We start with a 77-residue minibinder, modelled against a polymerase beta nucleotidyltransferase domain-containing protein from Thermoprotei. Its first two helices and the loop between them sit against a target helix and the neighbouring strand.

Here is the starting binder: PEVMPGEIILHAGLAPTKPGLRIFREMRRDLAALGLSRADPRDLLALFMEKAAAYLSEAERQEQRRRIEAFIERAEQ

And here is the target: MASARWCPLSEVETFRRLVKERLGSRVLVLTLFGSRAEGRSTAASDVDVAVLPAGGGVEERLALACDVAELASRAFGVPEDRVDIVFLDDESLPIELLFKAVAKGVLIYCRDAELYRDLRLRVTSEYLDFRVFKEKLGLTQAYLRALRRDLVGEGRGAAKGH

The predicted pose of the binder on its target:
């Protein structure tokens, strides 16, 4: 006799439920990123979480980070110190990390689907602009290296620019 | 004027780090046990130094103390 098909709740689905139930008023967007979001994690892998808070100053952000670490610890069965949290509104975040967290990450919670879609579009656009800038900077640096080689008699015929 | 423990953690350069979150949680818990959410910055520095001993090396604690003292001195001017 065929048994009913049953898929147990994943760690990700458990985390989604906990975040919605416990943090919904305090968070606009929460994503899981890194190795666990990309399907290449082990039991030893960190849990990488990105959060866009609904508001508050440093005190509220630290309290939120503590609570997120606790919920992720419960959902993924890891110690809290294996949970790495970044804030999406931190102006010091490299755009590559922001892109990884938002565009490549797994959505755990968003208060407003349009907010999340607009965030993804903006982050992706900024990331693509950064990639163009980085390519142009690399061409300038290659040119400067070739120029120095020519001026000081180091190798000739090395690749110049792209 | 009195500040909250998150201000101390911020100026230590530990927010949001794993040791910073642990120290913050313990400081907030101890203050709450006294019915407080804020305290004099020098009292919070003393509390920070007590809690940080479990999570930071002595060299790290000395560096964080200097950063917090610089903040306190600026705030007292």
């Amino acid at each position: 006799m065929a048994s009913a098909r049953w898929c147990p709740l994943s760690e990700v689905e458990t985390f989604r439920r906990l975040v919605k139930e416990r943090l919904g008023s305090r968070v606009l967007v929460l994503t899981l990123f890194g190795s666990r979001a990309e399907g290449r994690s082990t039991a030893a892998s960190d849990v990488d979480v990105a959060v866009l808070p609904a508001g508050g100053g440093v005190e509220e952000r630290l309290a939120l980070a503590c609570d997120v670490a606790e919920l992720a610890s419960r959902a993924f069965g890891v110690p809290e110190d294996r949970v790495d949290i970044v804030f999406l509104d931190d102006e010091s975040l490299p755009i590559e990390l922001l892109f990884k967290a938002v565009a490549k990450g797994v959505l755990i919670y968003c208060r407003d689907a349009e907010l999340y879609r607009d965030l993804r579009l903006r982050v992706t656009s900024e990331y693509l602009d950064f990639r163009v800038f980085k390519e142009k900077l690399g061409l300038t640096q290659a040119y400067l290296r070739a120029l120095r080689r020519d001026l000081v008699g180091e190798g000739r015929g090395a690749a110049k620019g792209h | 004027p009195e500040v909250m423990p998150g201000e101390i953690i911020l100026h230590a350069g530990l927010a949001p780090t794993k040791p910073g979150l642990r120290i913050f949680r313990e400081m907030r818990r101890d203050l709450a046990a006294l019915g407080l959410s804020r305290a004099d910055p020098r009292d919070l520095l003393a509390l920070f130094m007590e809690k940080a001993a479990a999570y930071l090396s002595e060299a790290e604690r000395q560096e964080q103390r200097r950063r917090i003292e610089a903040f306190i001195e600026r705030a007292e001017q």

Structures and verdicts alike come from computed predictions, not from measurements.

Near the binder's N-terminus, M4 and the backbone of G6 meet target E59, while I9 and L10 rest on target L62 and V58, respectively. In the loop, A15 touches target L62 and P16 touches target F87. The second helix lays L21, F24 and R28 along the target's largely nonpolar stretch from L62 to C66. It also pairs K18, R22 and R25 with the target's acidic D84, D81 and E80, in that order. Each step edits the best design so far, which we call the parent, and edits always refer to binder residues.

We begin with L21F/R25N. Its predicted affinity, set against the parent, comes out far behind. In the parent, L21 nestles against target L62, A65 and C66, while R25 lies on target C66 and forms a salt bridge with E80. The variant cannot be placed with confidence. Asparagine is short and uncharged, so losing that bridge is a plausible cause, though the phenylalanine may also fit poorly.

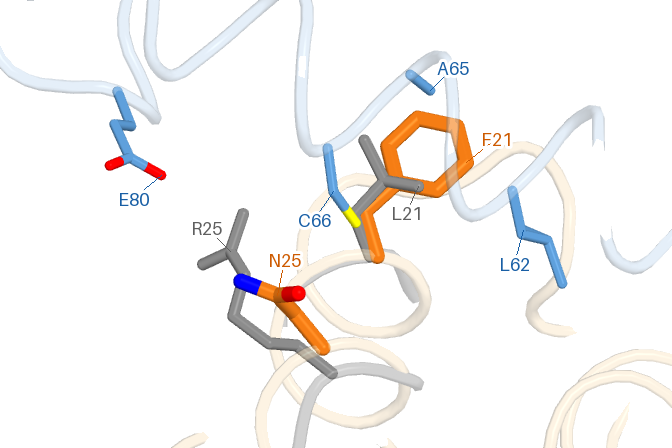
L21F/R25N beside target L62, A65, C66 and E80, with old side chains in gray, new ones in orange and target residues in blue. Throughout, dashed lines are the polar contacts of just the one model drawn; a bond that most other predictions lack is treated as absent in the text.

Next is G6F/R25L, and there is reason to expect that it makes binding much weaker. No reliable arrangement of the complex emerges. Leucine cannot replace the charge that R25 offers target E80, and a bulky ring at position 6 could disturb the backbone hydrogen bond to target E59. Either edit could be responsible.

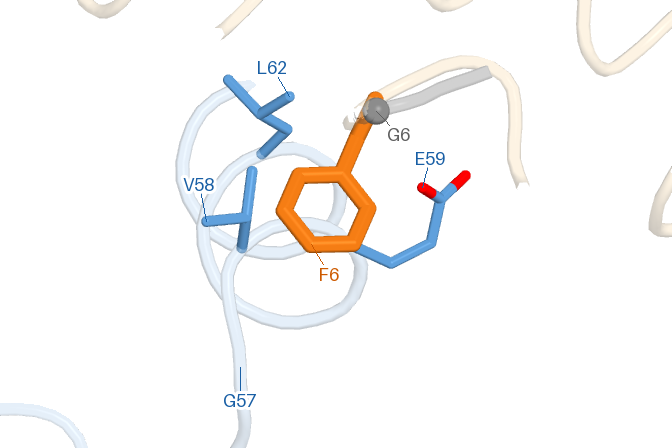
G6F near target G57, V58, E59 and L62, with the variant laid onto the parent's pose.

For F24L/R28Y, the computed annotation is strongly affinity-reducing. The parent's F24 spreads across target E59, L62, A63 and C66, and R28, a turn farther along, touches target A63. The variant's position is uncertain, so we can only infer that leucine covers too little surface, that tyrosine suits its site poorly, or both.

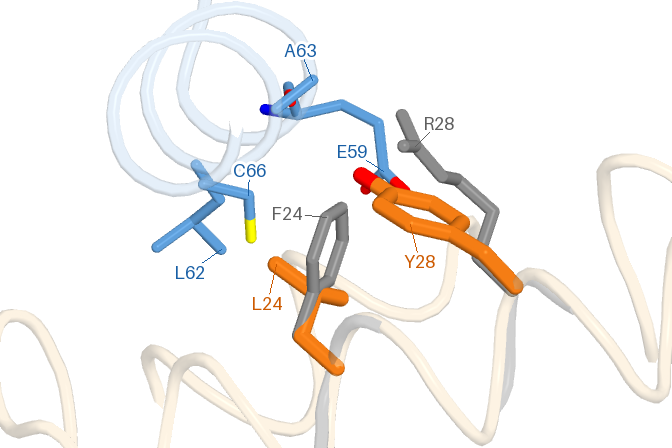
F24L/R28Y superimposed on the parent's pose, with target E59, L62, A63 and C66.

With L21N/R28F, the modelled interaction is badly undermined. A polar amide replaces the leucine facing target L62, A65 and C66, and a rigid ring replaces the flexible arginine beside target A63. No dependable pose results. Burying an amide without hydrogen-bond partners is costly, which may be part of the explanation.

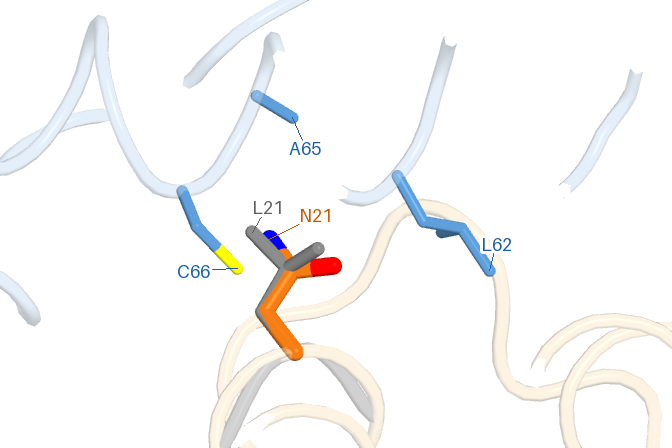
L21N overlaid on the parent's pose, beside target L62, A65 and C66.

In the A15M/P16N variant, the binder's predicted hold on the target is stronger. Where A15 reached only target L62, methionine also reaches V58. N16 gives up proline's packing against target F87 and just grazes R61, F87 and D90. Elsewhere, binder R28 gains a salt bridge to target D67. Fuller nonpolar coverage by the loop may help, but we cannot divide the credit. Both edits go forward in the new parent.

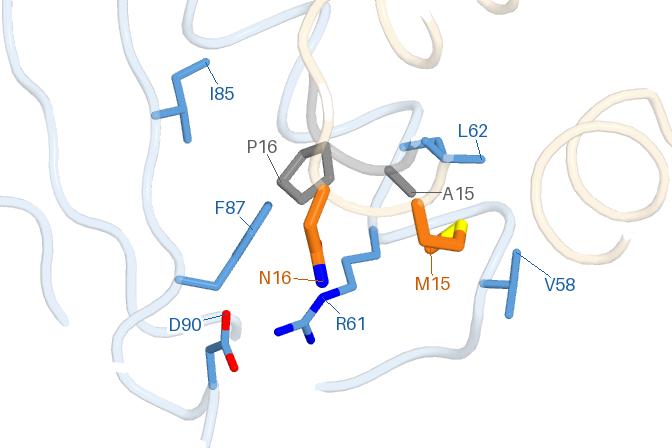
A15M/P16N with target V58, R61, L62, I85, F87 and D90.

Now take F24T, whose computed affinity falls far behind the parent's. The ring that covered target E59, L62, A63 and C66 is gone, and the binder no longer settles convincingly. This single edit points directly to position 24, where a small, polar, branched side chain probably leaves the target helix poorly covered.

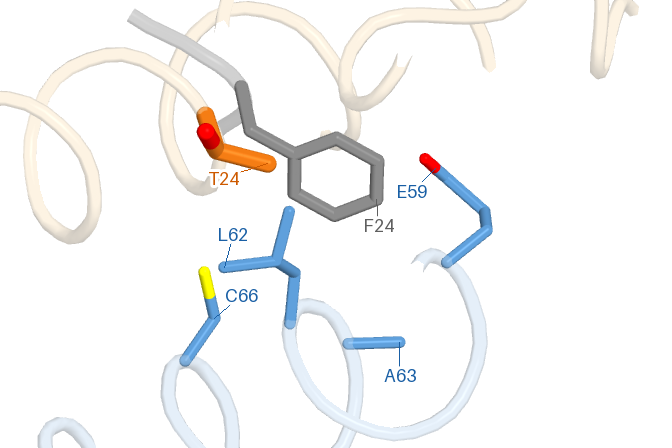
F24T facing target E59, L62, A63 and C66.

The next step is R22L/L56F, and we have reason to expect stronger binding. Leucine at 22 still leans on target D81 but loses arginine's salt bridge to it. Position 56, in a binder loop, makes no lasting target contact before or after. The contacts do not explain the gain, although they suggest that this bridge is dispensable. The parent now carries both edits.

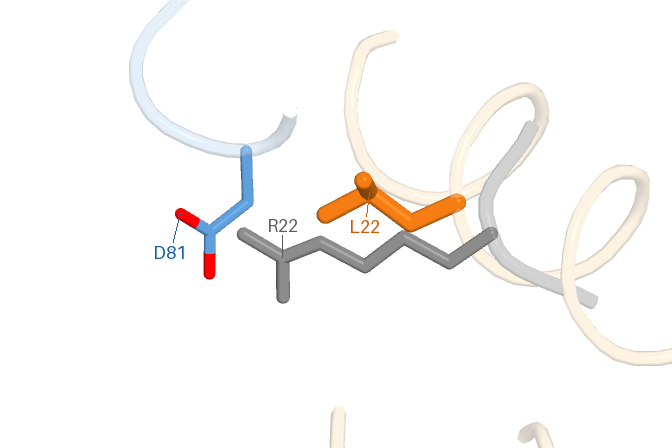
R22L next to target D81.

For L10F/L21A, the prediction reads sharply affinity-reducing. Phenylalanine at 10 touches target V58, as leucine did. L21, which in this parent rests on target A65, loses steady contact when shortened to alanine. That loss is the more visible explanation, though the larger ring in the first helix may also carry a cost.

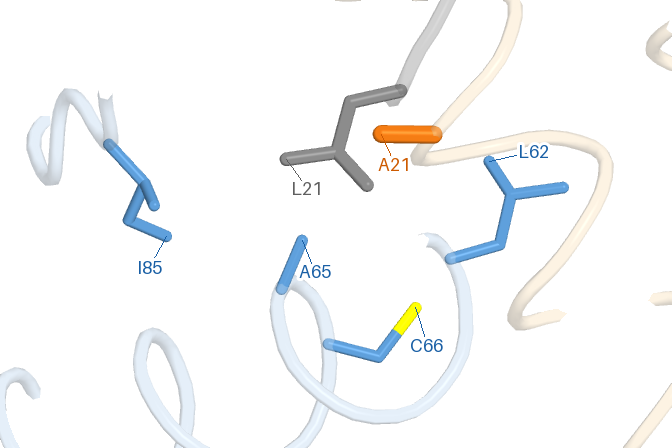
L21A with target L62, A65, C66 and I85.

Through N16L, the predicted interaction is undermined. In the current parent, N16 hydrogen-bonds to target R61 and sits against D90. Leucine exchanges these for packing on target F87. Its side chain cannot hydrogen-bond, so the polar contacts appear to be worth more here than the nonpolar one.

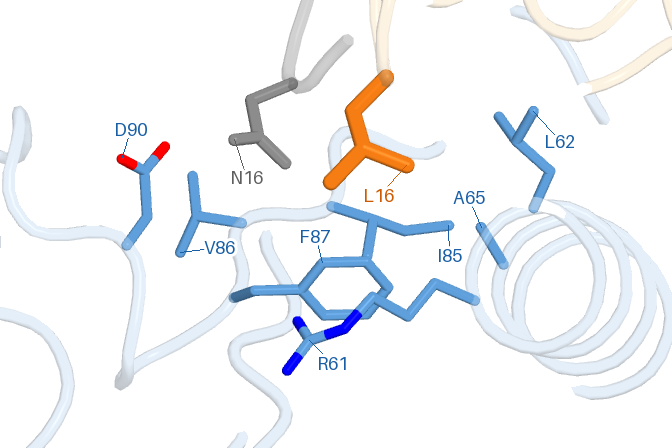
N16L among target R61, L62, A65, I85, V86, F87 and D90.

In the R28Y variant, the modelled hold is much weaker. Arginine lies against target A63 and pairs with D67, whereas tyrosine keeps no consistent contact. A long, flexible, positive side chain seems to suit this acidic edge better than a neutral ring.

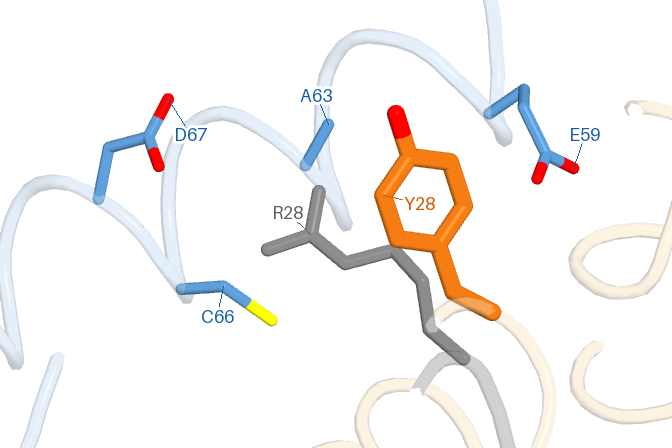
R28Y near target E59, A63, C66 and D67.

We turn to F24M. Set against the parent, its expected affinity comes out far behind. The contacts of F24 with target E59, L62, A63 and C66 give way to a complex too uncertain to read. Methionine is sizeable and nonpolar, so hydrophobicity alone seems insufficient, and the flat, rigid shape of the ring probably matters.

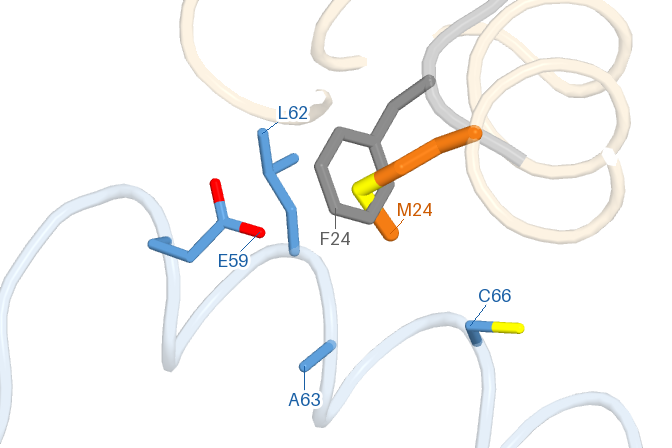
F24M against target E59, L62, A63 and C66.

With K18E/R25M, there is reason to expect far weaker binding. The parent's K18 bridges to target D84 and hydrogen-bonds to the backbone of D81, while binder R25 pairs with target E80. The edits reverse one positive charge and remove the other, and no credible placement remains. Repulsion from this acidic patch is a likely contributor.

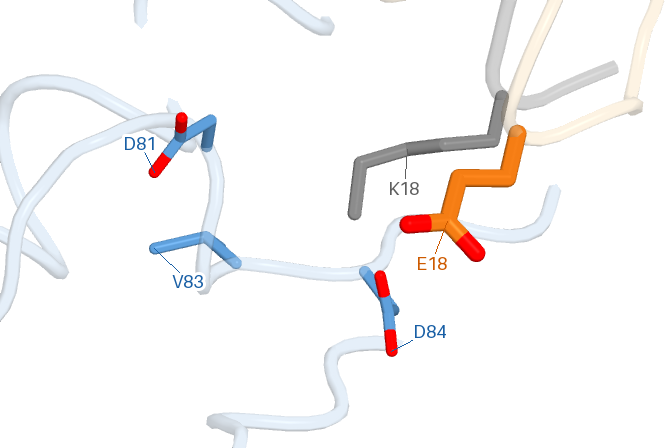
K18E beside target D81, V83 and D84.

The computed annotation for P5L is strongly affinity-reducing. Both proline and leucine only brush target E59, so the contacts offer no explanation. Proline may help shape the start of the first helix, positioning binder M4 and G6, but that is conjecture.

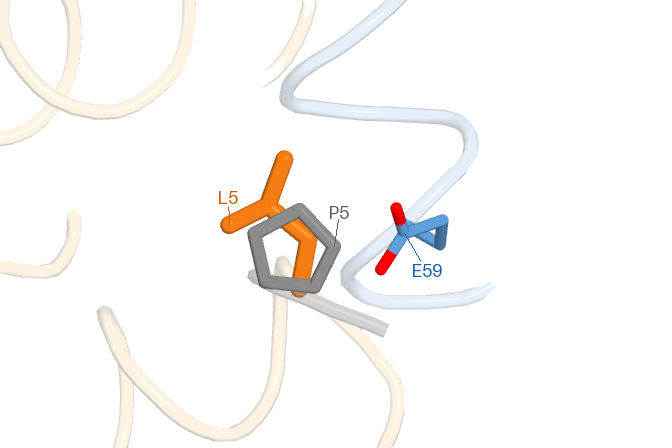
P5L near target E59.

Under L22M, the modelled interaction is essentially undisturbed. Methionine rests on target D81 just as leucine does, suggesting that either nonpolar side chain can do this job. The parent keeps L22.

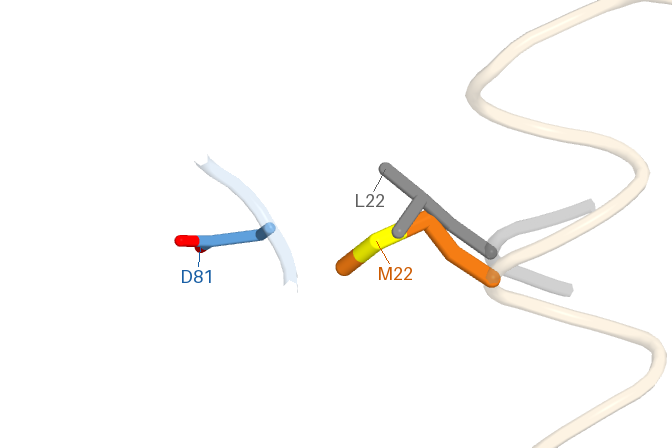
L22M alongside target D81.

In the E7V/F24L variant, the predicted hold is far weaker. Binder E7 only skims target E59, whereas F24 lies broadly across the target helix, and the variant has no trustworthy pose. Given the single edits at 24, we suspect the missing ring, without being able to clear the valine.

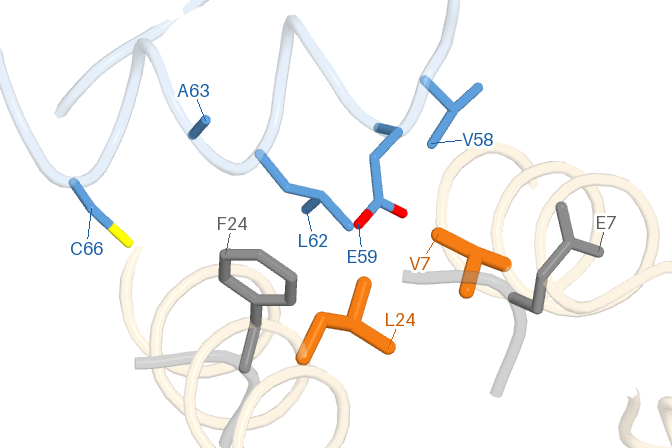
E7V/F24L with target V58, E59, L62, A63 and C66.

Now consider L21W. Its predicted affinity comes out far ahead of the parent's. Leucine touched target A65, but tryptophan spans A65, C66, A69 and I85, reaching from the target's helix to its strand. Binder M15 also picks up target R61, while binder R28 loses its bridge to target D67. The broad indole ring apparently fills nonpolar space that leucine left open, more than repaying that loss. This variant becomes the parent.

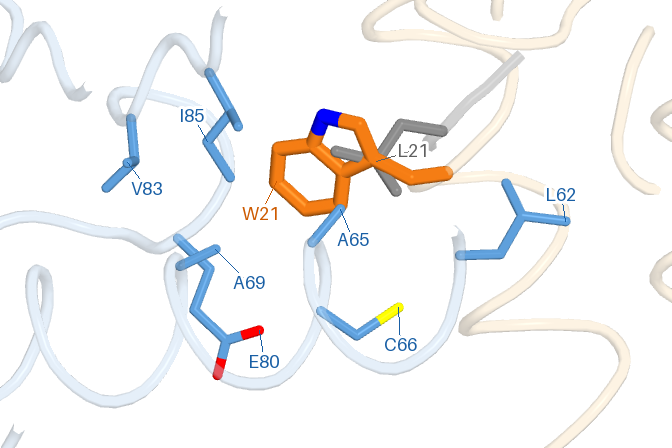
L21W among target L62, A65, C66, A69, E80, V83 and I85.

For G20I, we have reason to expect much weaker binding. Glycine, in the second helix, hardly meets target L62, and with isoleucine the binder cannot be positioned reliably. Perhaps the absence of a side chain is what lets the helices approach closely, and a branched one props them apart.

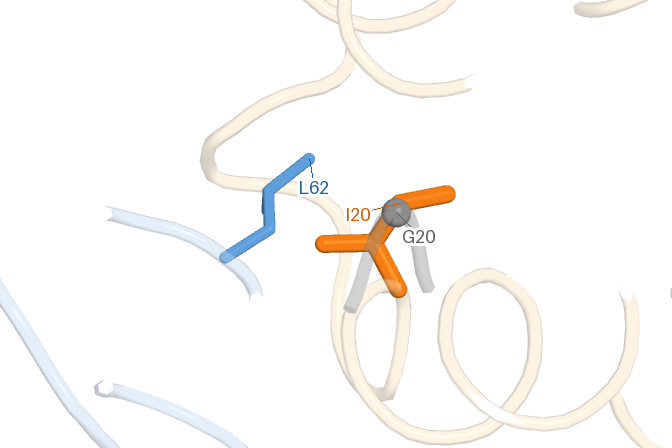
G20I beside target L62.

F24M/R25W is annotated, by prediction, as heavily affinity-reducing. It removes both the ring lying over target L62 and its neighbours and the charge paired with target E80, leaving the binding mode unresolved. F24M alone was very costly in an earlier parent, so we learn little about tryptophan at 25.

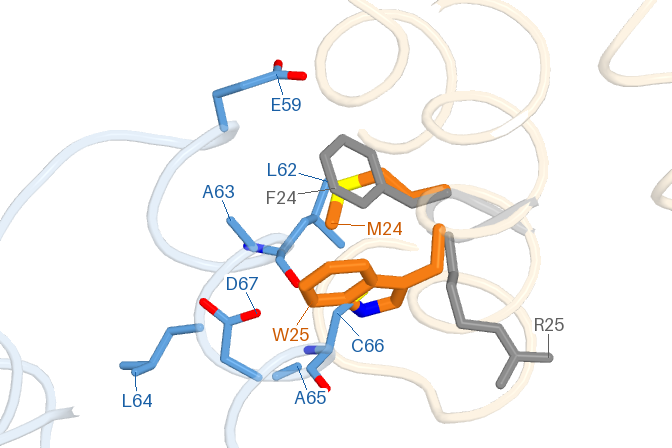
F24M/R25W laid onto the parent's pose, with target E59, L62, A63, L64, A65, C66 and D67.

Due to L22Y/F24M, the computed interaction is severely undermined. The parent has L22 on target D81 and F24 on target E59, L62, A63 and C66, but the variant yields no well-defined complex. Losing the phenylalanine could again be sufficient, and tyrosine at 22 does not rescue it.

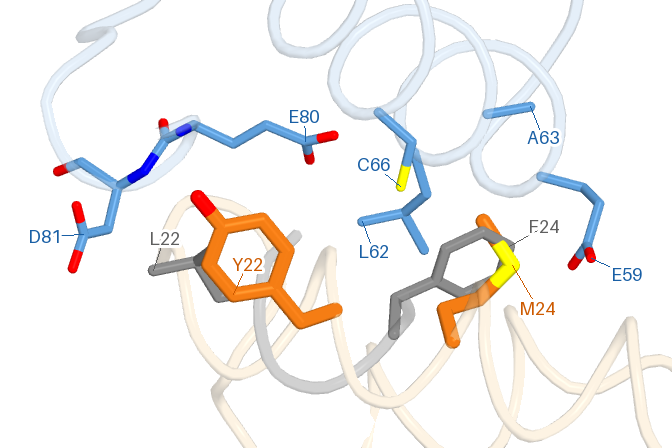
L22Y/F24M near target E59, L62, A63, C66, E80 and D81.

The best design overall therefore carries A15M/P16N/L21W/R22L/L56F. It is predicted to bind far better than the starting design, and its interface is modelled with confidence.

Here is its sequence: PEVMPGEIILHAGLMNTKPGWLIFREMRRDLAALGLSRADPRDLLALFMEKAAAYFSEAERQEQRRRIEAFIERAEQ

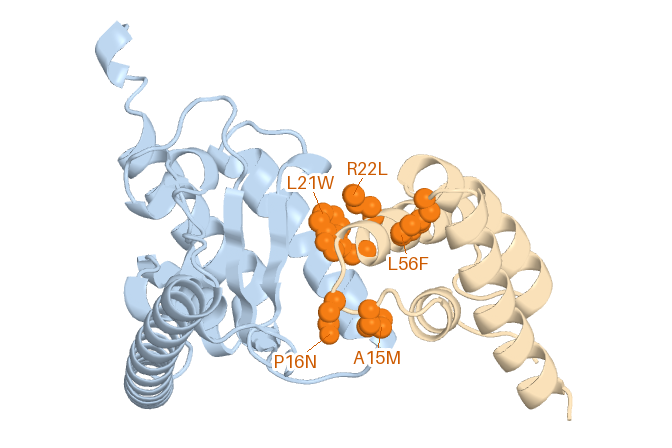
The whole final complex, with the target in pale blue, the binder in pale orange and side chains that differ from the start as orange spheres.

So what does this target want from a binder? The predictions favor an aromatic core on the second helix, with F24 across target E59, L62, A63 and C66, and W21 reaching target A65, C66, A69 and I85. In the loop, they favor a polar N16 that can hydrogen-bond to target R61. Beside it, the long, nonpolar M15 covers target V58, R61 and L62, though its contribution is never tested alone. Binder M4, G6, I9 and L10 complete that end of the interface.

Toward the target's acidic patch, the favored design keeps positive side chains, with binder K18 pairing with target D84, and binder R25 and R29 with target E80. The evidence for K18 and R25 comes from contacts and paired edits, and that for R29 from contacts alone. Position 22 can do without a charge, accepting leucine or methionine.

The predictions argue against replacing F24 with a nonaromatic side chain, adding bulk at G20, putting leucine at 5 or 16, and putting tyrosine at 28. More tentatively, they also disfavor a small or polar side chain at 21 and the loss of positive charge at 18 or 25.